Substitutions in an antibody Fv directed at a colicin D domain-containing protein

The target was a colicin D domain-containing protein from Haloferacaceae.

Target sequence: MGDRHRNSGASTPEKFKHASDFGVSGSWNKENKQKFKRALIDHITDSDTIVIDGTYHNKPVIHLFNTVTNNNVITSQSGEFISGWALSEDQKKHITTTGDL

Starting Fv, numbered sequentially along each chain: VH: DVQLQESGPSLVKPSQTLSLTCSVTGDSISIRFWSWIRKFPGNRLEYMGYVFQEDVTKYNPSLKSRISITRDTSKNQYYLDLNSVTTEDTATYYCANADLYYWGQGTLVTVSA VL: DIVLTQSPATLSVTPGNSVSLSCRASQSVGALLHWYQQKSHESPRLLIKYASTLESGIPSRFRGRGRGTRFRLSINSVETEDFGMYFCQQFRSEPRTFGGGTKLEIK

A model of the two together, with the target as the first chain:
């Protein structure tokens, strides 16, 4: 089954590098990991976050894109966290016209 | 290949809970999100909400705390519970998959004393 | 909520003629708008995604255009199987909302 804590998939230091886009600053530690997890949950449940069924690196994924903040969270089709960051204007255009990044 | 089928009572009394089941074949409900939509008399459609992986849900605020969407991945089914119904909840209820590409056939639920 | 206003409410057309249906949003939805067809006694069917992308299996006589607040669905040379209801639906903001529909009927 693997590691299937979707909203907590930011448990690796590599994925934490984008935490500042979600309002979480500081080093990778227990406190800041929990803040990032909460920020991801807040992102997913935000009324301006939409679900886009698309691709990432040519693989099928789910994009959870906030149209106000321009933050995008990417999960596998099973909901496992892959990555997330504030999209550039070009990335925003691409995802909102094709669903692809 | 993907098929969705609604099931449940066609008649519910006011103040009761309306409970529907969507049975899915040809796709796993453990992936993507799965939603409920209803069509009122007069052809008005309302998006009710969805359930996503880890039981993350998002509901139309118009339904507030009356709505619950849950799933059972072992049965490949997901469910609608709508509490404290009134005659205004009379509608045809549809289940649908992510991006609303596949819809069930719809089931008319009448709320009447 | 983002309100989608469809016009006309009813559109009568002789088969072979072309039509255009309007959908206007109360605020910008970008290209995050889909079009659905619902024939009598059937479930809705996706026609156009992202305002202008034809869904697989949909005849090329259907065309979507628009961005922002103004959208149109065109049907060139309407066929008898095209009669029914047409809905636009936005997913720019939650909750997702539908337009009130346009009924396409035989003249």
């Amino acid at each position: 089954m693997g590691d299937r804590h979707r909203n907590s998939g930011a448990s690796t230091p590599e994925k934490f590098k984008h935490a500042s886009d979600f309002g979480v600053s500081g080093s990778w530690n227990k406190e800041n990991k929990q803040k990032f997890k909460r920020a991801l949950i807040d992102h997913i449940t935000d009324s301006d976050t939409i679900v886009i069924d698309g691709t990432y690196h040519n693989k099928p994924v789910i994009h959870l894109f906030n149209t106000v903040t321009n933050n995008n969270v990417i999960t596998s089709q099973s909901g496992e966290f892959i990555s997330g960051w504030a999209l550039s204007e070009d990335q925003k255009k691409h995802i909102t016209t094709t669903g692809d990044l | 290949d993907v098929q969705l089928q609604e099931s449940g009572p066609s008649l519910v009394k006011p103040s009761q809970t309306l409970s529907l089941t969507c049975s899915v074949t040809g796709d796993s409900i453990s992936i993507r999100f799965w939603s409920w939509i209803r069509k009122f008399p007069g052809n008005r459609l309302e998006y009710m909400g969805y359930v996503f992986q880890e039981d993350v849900t998002k509901y139309n605020p118009s339904l507030k705390s009356r709505i619950s969407i849950t799933r059972d991945t072992s049965k490949n089914q997901y469910y609608l519970d709508l509490n404290s119904v009134t005659t205004e909840d009379t509608a045809t209820y549809y289940c649908a998959n992510a991006d609303l590409y596949y819809w069930g056939q719809g089931t008319l639920v009448t709320v009447s004393a | 909520d983002i309100v989608l206003t469809q016009s006309p409410a009813t559109l009568s057309v002789t088969p072979g003629n072309s039509v255009s249906l309007s959908c206007r949003a109360s605020q910008s939805v970008g290209a995050l708008l889909h079009w659905y067809q619902q024939k009598s006694h059937e479930s809705p069917r996706l026609l156009i995604k992202y305002a202008s992308t034809l869904e697989s299996g949909i005849p090329s006589r259907f065309r979507g255009r628009g961005r922002g607040t103004r959208f149109r669905l065109s049907i060139n040379s309407v066929e008898t199987e095209d009669f029914g209801m047409y809905f636009c639906q936005q997913f720019r903001s939650e909750p997702r909302t539908f337009g009130g529909g346009t009924k396409l009927e035989i003249k």

All structures and binding outcomes described here were computed, and none was measured.

Trial 1 made the substitution VL R96E in the starting design, which served as the template, and was predicted to destabilize the complex. VL Arg96, in CDR-L3, had formed a hydrogen bond to the backbone of target Val51. The variant could not be placed reliably on the target, but glutamate cannot donate such a bond, which may explain the result.

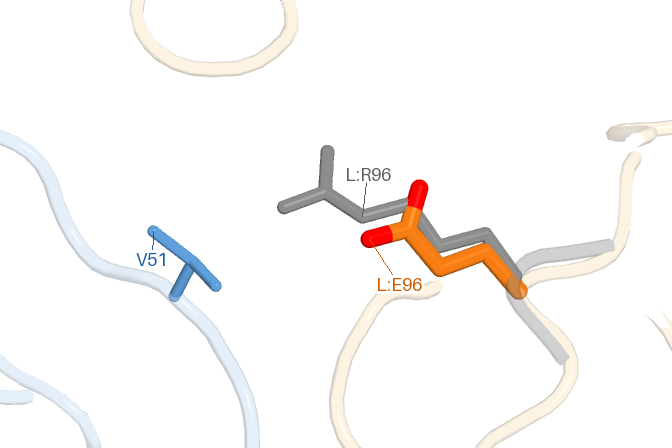
VL R96E overlaid on the template pose near target Val51, with the old side chain in gray, the new one in orange and the target in blue. Dashes in these pictures mark polar contacts in a single prediction; the description keeps to bonds found in a majority of the models.

Trial 2 combined VL F91M and VL R92Q in CDR-L3, and the pair was predicted to destabilize the complex. VL Phe91 had only grazed target Ile50, whereas VL Arg92 had lain against target Thr67 and hydrogen-bonded to it. No dependable binding geometry emerged, and the effects of the two substitutions could not be separated.

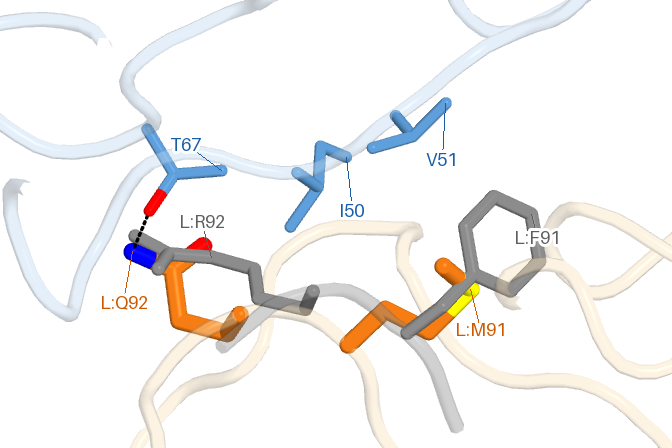
VL F91M and VL R92Q with target Ile50, Val51 and Thr67.

In trial 3, VH K58W was predicted to destabilize the complex. VH Lys58, in CDR-H2, had hydrogen-bonded to the backbone of target Ile44, Asp46 and Thr49 while resting on target Thr45. The position of the tryptophan was uncertain, but a rigid indole with one donor probably could not replace a flexible amine serving several carbonyls.

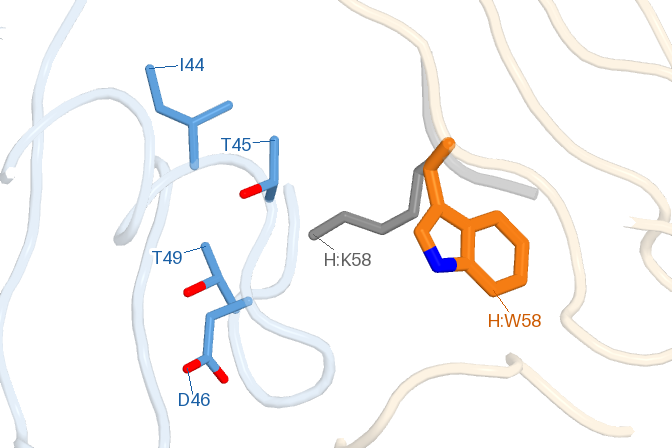
VH K58W overlaid on the template pose, with target Ile44, Thr45, Asp46 and Thr49.

VH I31R, tested in trial 4, was predicted to stabilize the complex. In CDR-H1, VH Ile31 had packed against target Gln77 and Ser78. Arginine kept the contact with the serine and formed a hydrogen bond to the glutamine, suggesting that this polar loop suited a long donor better than a hydrocarbon. VH Val56 also gained contact with target Ile44. The variant became the template.

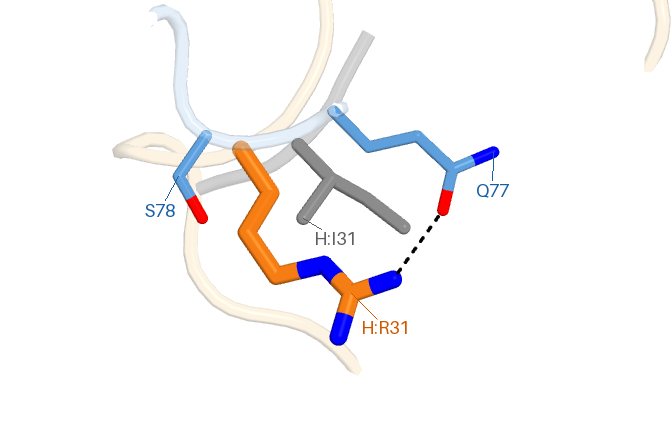
VH I31R beside target Gln77 and Ser78.

Trial 5 introduced VH K58Q, which was predicted to destabilize the complex strongly. In this template, VH Lys58 bonded to the backbone of target Asp46 and Thr49 and touched target Thr45. The variant had no well-defined placement. Glutamine can donate hydrogen bonds but is shorter and neutral, so the site appeared to need the reach or charge of lysine.

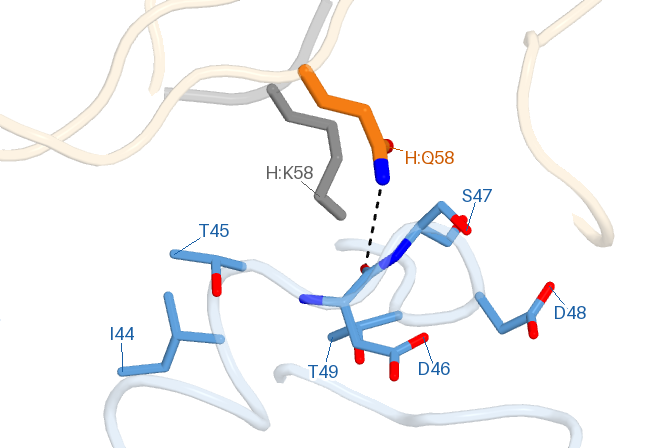
VH K58Q with the target segment from Ile44 to Thr49.

For VH E54Y together with VL E94R, in trial 6, the prediction was a large destabilization of the complex. VH Glu54 in CDR-H2 had made no persistent contact, and VL Glu94 in CDR-L3 had only brushed target Ser47, Thr49 and Ile50. These sparse contacts did not explain the loss, and the variant gave no trustworthy pose.

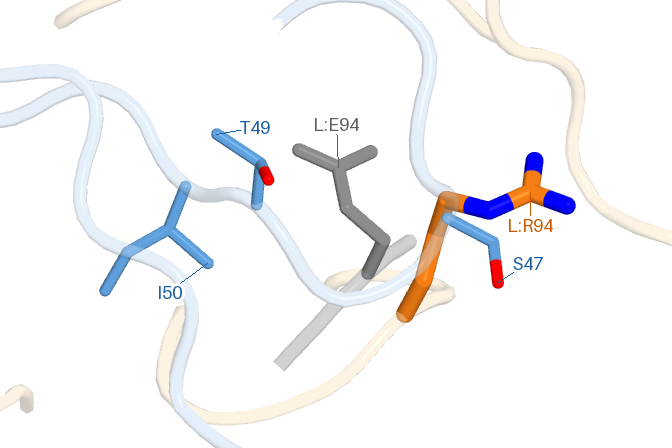
VL E94R near target Ser47, Thr49 and Ile50.

Trial 7 paired VH E54Y with VL G30Q, a combination predicted to stabilize the complex. Neither original residue had engaged the target consistently. VH Tyr54 now lay against target Arg6, a common pairing of an aromatic ring with arginine, and VL Gln30 in CDR-L1 met target Thr96. Nearby, VH Phe52 gained contact with target Val51, and VH Gln53 bonded to target Thr75 and touched target Gly79. Contacts of VH Phe33, Val56 and Asp99 with target Leu64, Ile44 and Asp53, respectively, were lost. Both substitutions entered the template, although this trial could not apportion the gain.

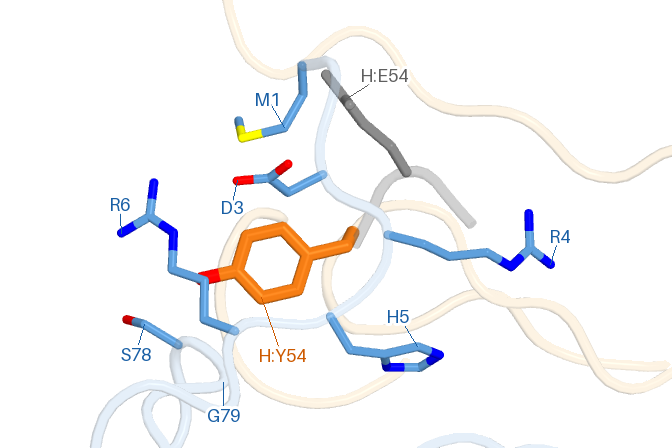
VH E54Y with target residues including Arg6, Ser78 and Gly79.

In trial 8, VH F33I in CDR-H1 was predicted to destabilize the complex. Isoleucine kept the phenylalanine's contact with target Val51 and added target Ile62, and VH Asp99 regained target Asp53. However, hydrogen bonds from VH Gln53 to target Thr75 and from VL Arg67 to target Thr97 disappeared. The flat ring may have seated the Fv on these target strands better than a branched side chain did.

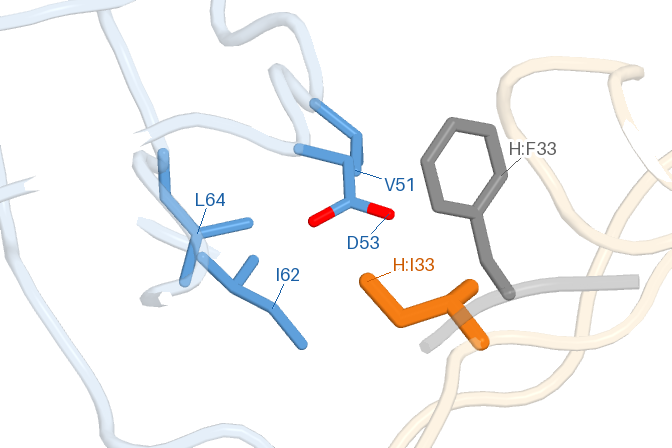
VH F33I with target Val51, Asp53, Ile62 and Leu64.

The reversion VH Y54E, in trial 9, was predicted to destabilize the complex. The tyrosine's contact with target Arg6 vanished, glutamate found no lasting partner, and VH Phe52 lost its packing against target Ile44, Val51 and Leu64. Because VL Gln30 remained, this trial isolated a contribution from the tyrosine, which perhaps helped hold CDR-H2 against the hydrophobic patch.

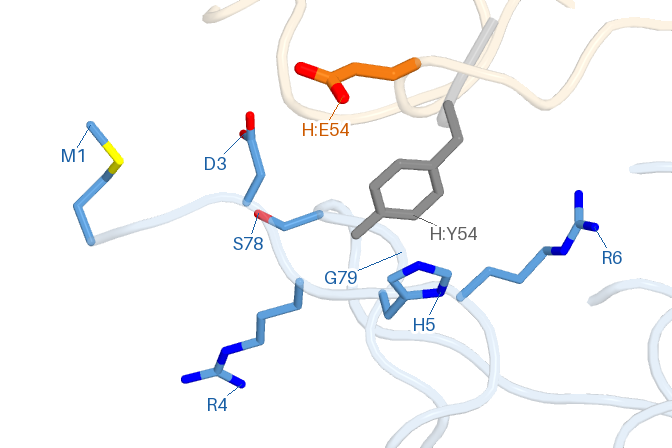
VH Y54E with target residues including Arg6, Ser78 and Gly79.

Trial 10 repeated VL R96E in the current template, where it was predicted to destabilize the complex severely. VL Arg96 had still been bonded to the backbone of target Val51, and the variant again lacked a reliable placement. The contacts acquired elsewhere apparently could not compensate for this arginine.

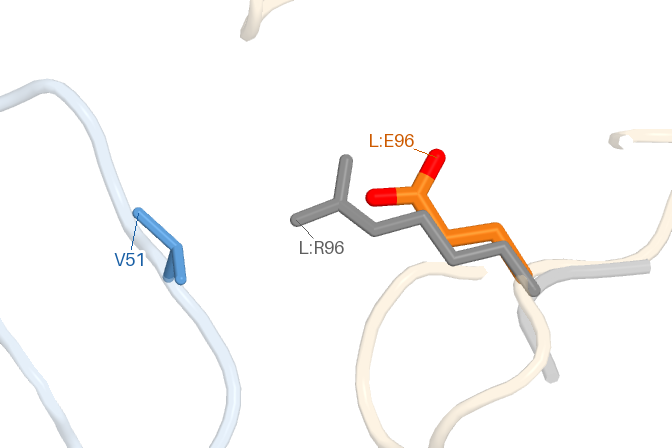
VL R96E overlaid on the template pose beside target Val51.

With VL R92G, trial 11 was predicted to stabilize the complex. Glycine gave up the arginine's hydrogen bond and packing with target Thr67, leaving only marginal contact with that residue and target Ile50. Meanwhile, VH Gln53 settled against target Thr75 and VH Val56 against target Ile44. The local contacts did not explain the gain, though a smaller residue or more flexible CDR-L3 may have let VH fit more closely. The substitution was carried into the template.

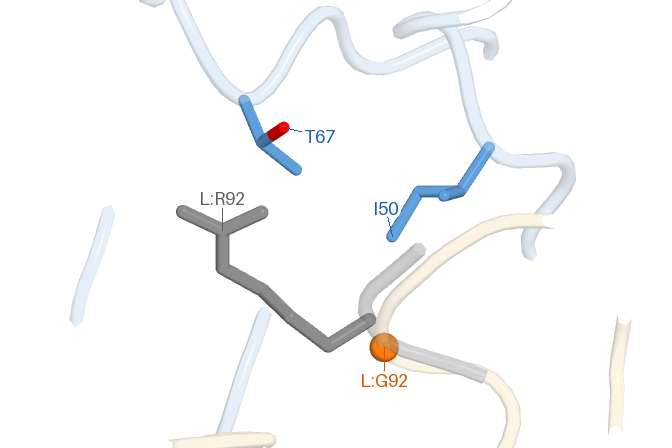
VL R92G near target Ile50 and Thr67.

Trial 12 tested VH Y54F with VL Y50Q, and together they were predicted to destabilize the complex. In this template, VH Tyr54 lay on target Gly79 and bonded to its backbone, whereas phenylalanine, lacking the hydroxyl, only skimmed target Ile44 and Gly79. In CDR-L2, VL Tyr50 had covered target Thr97, Thr98 and Gly99. Glutamine retained both threonines and bonded to the backbone of the first, but lost the glycine. VH Gln53 also stopped packing against target Thr75. Either substitution could have been responsible.

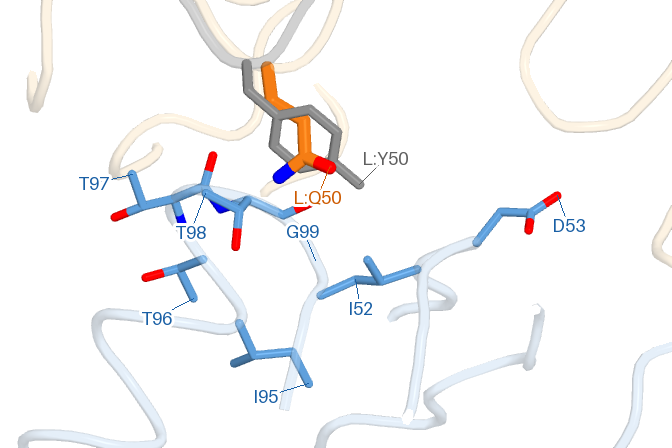
VL Y50Q with target residues including Thr97, Thr98 and Gly99.

VL E94R alone, in trial 13, was predicted to destabilize the complex greatly. VL Glu94 had made only glancing contact with target Ser47, Thr49, Ile50 and Val51, and the variant's pose was unresolved. The contacts therefore offered no clear cause, although added bulk or reversed charge near VL Arg96 was a possibility. This substitution may also have accounted for the loss in trial 6.

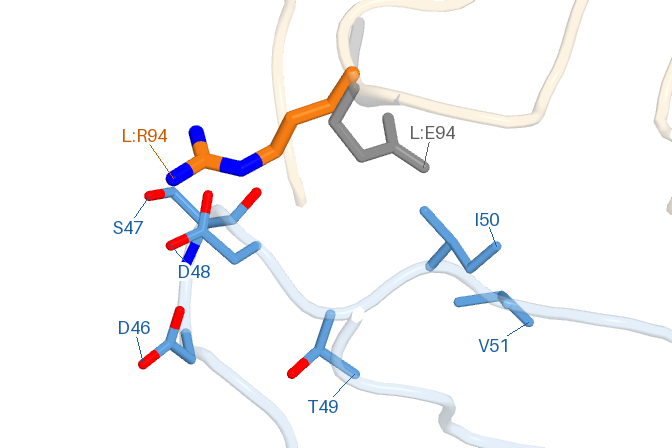
VL E94R overlaid on the template pose, with target Asp46 through Val51.

In trial 14, VL L32I in CDR-L1 was predicted to leave the stability of the complex about unchanged. Both isomers packed against target Thr96. VH Ala98 gained contact with target Asp53, and VL Ala31 with target Thr97, but hydrogen bonds were lost from VL Ala31 to target Thr96 and from framework VL Arg67 to both threonines. These changes may have offset one another, and the template kept leucine.

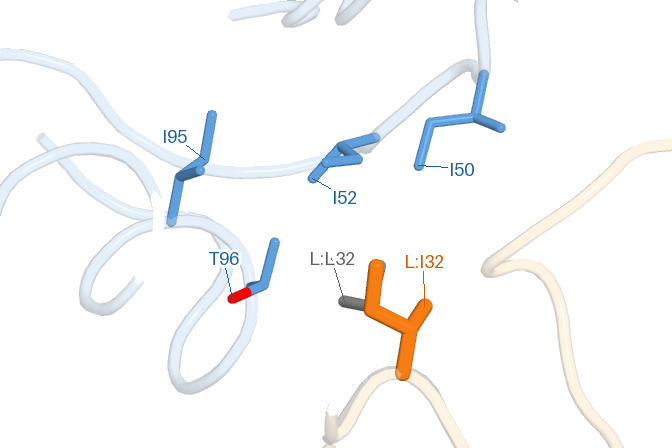
VL L32I with target Ile50, Ile52, Ile95 and Thr96.

Trial 15 examined VH R31G, which was predicted to destabilize the complex. VH Arg31 had both packed against and hydrogen-bonded to target Gln77, while glycine scarcely reached target Gln77 or Ser78. Together with trial 4, this suggested that the position benefited from a side chain with both length and a polar tip.

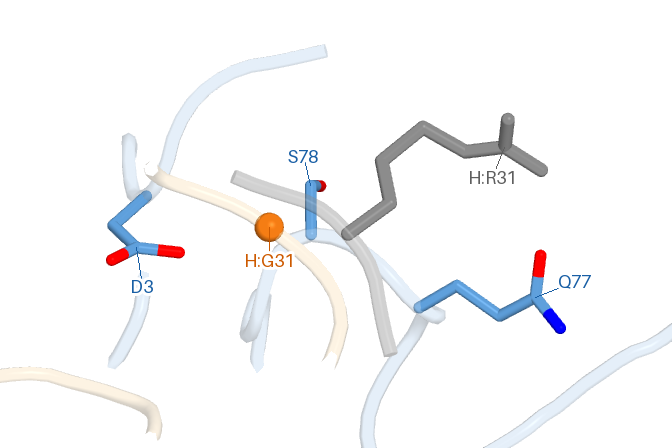
VH R31G with target Asp3, Gln77 and Ser78.

In trial 16, VL R96W was predicted to destabilize the complex by a wide margin. Tryptophan made only faint contact with target Val51 and did not reproduce the arginine's bond to its backbone. The backbone bond between VL Ala31 and target Thr96 was also lost. As with glutamate, the likely deficit was a long, positively charged donor.

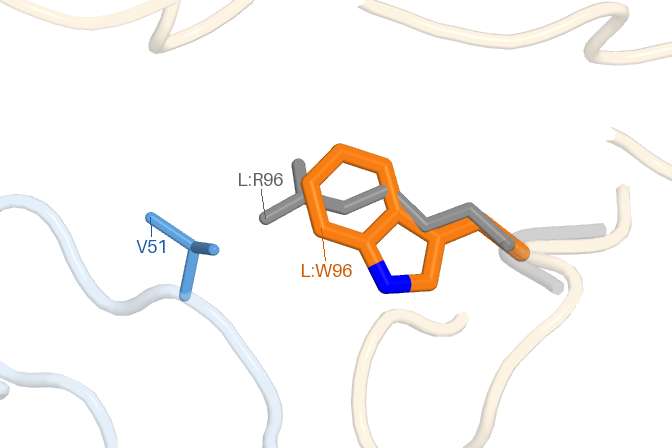
VL R96W beside target Val51.

VL A31F, the substitution in trial 17, was predicted to destabilize the complex. The backbone hydrogen bond from this CDR-L1 position to target Thr96 gave way to packing against target Thr97. VH Ala98 and VL Tyr50 gained contacts with target Asp53 and Thr96, respectively, but VL Arg67 lost its bond to target Thr96, and VH Gln53 and Val56 ceased packing against target Thr75 and Ile44. The larger side chain may have shifted the Fv.

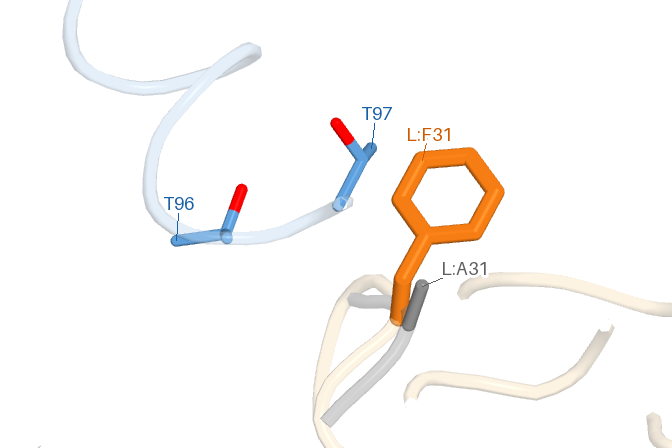
VL A31F with target Thr96 and Thr97.

Trial 18 introduced VH S30F, which was predicted neither to stabilize nor to destabilize the complex appreciably. VH Ser30 in CDR-H1 had lightly touched target Gln77 and Ser78, and phenylalanine rested on the latter. A small polar residue probably offered the ring little surface to bury, and the template was left as it was.

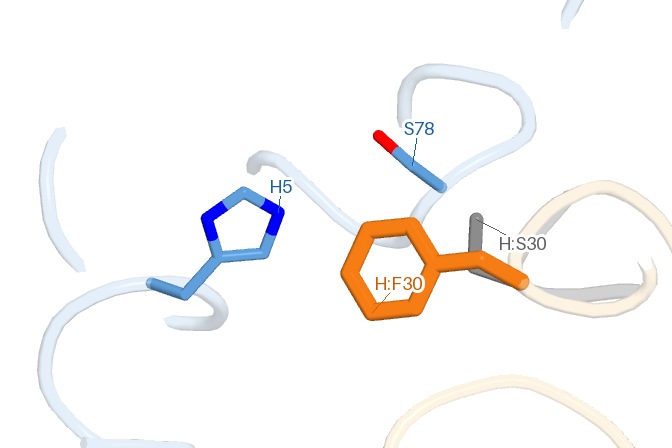
VH S30F near target His5 and Ser78.

The best design was the template from trial 11, carrying VH I31R, VH E54Y, VL G30Q and VL R92G. Its complex was predicted to be far more stable than that of the starting design, with moderate confidence in the modelled interface.

Final Fv: VH: DVQLQESGPSLVKPSQTLSLTCSVTGDSISRRFWSWIRKFPGNRLEYMGYVFQYDVTKYNPSLKSRISITRDTSKNQYYLDLNSVTTEDTATYYCANADLYYWGQGTLVTVSA VL: DIVLTQSPATLSVTPGNSVSLSCRASQSVQALLHWYQQKSHESPRLLIKYASTLESGIPSRFRGRGRGTRFRLSINSVETEDFGMYFCQQFGSEPRTFGGGTKLEIK

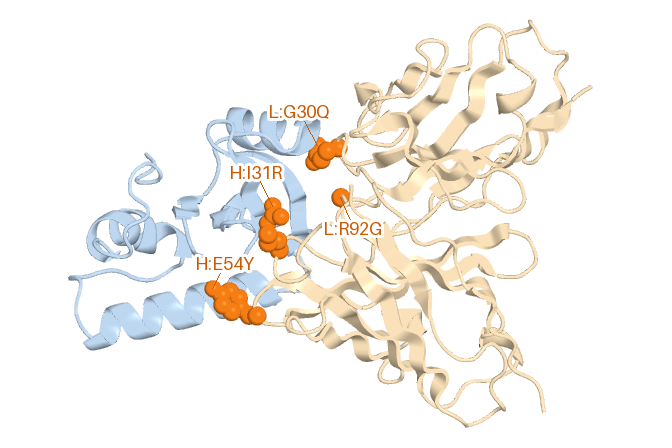
The final complex, with the target in pale blue, the Fv in pale orange and side chains differing from the start as orange spheres.

Overall, the predictions favored long, positively charged donors at VH Lys58 and VL Arg96, which engaged the target backbone from Ile44 to Val51, and at VH Arg31, which bonded to target Gln77. They also favored aromatic residues at VH Phe33, over target Val51 and Ile62, and at VH Tyr54, beside target Gly79. VH Tyr50 and Phe52 added aromatic packing on target Val51, and VH Arg32 formed a salt bridge with target Asp53, although these three were never varied. Target Thr96 to Gly99 was covered by VL Gln30, Ala31, Leu32, Tyr50 and Arg67. There, alanine was preferred to phenylalanine at VL position 31, and either leucine or isoleucine served at VL position 32.

The predictions also preferred glycine to arginine at VL position 92. They weighed against replacing the backbone-binding lysine and arginine, putting arginine in place of VL Glu94, and trading hydrogen bonds for extra packing.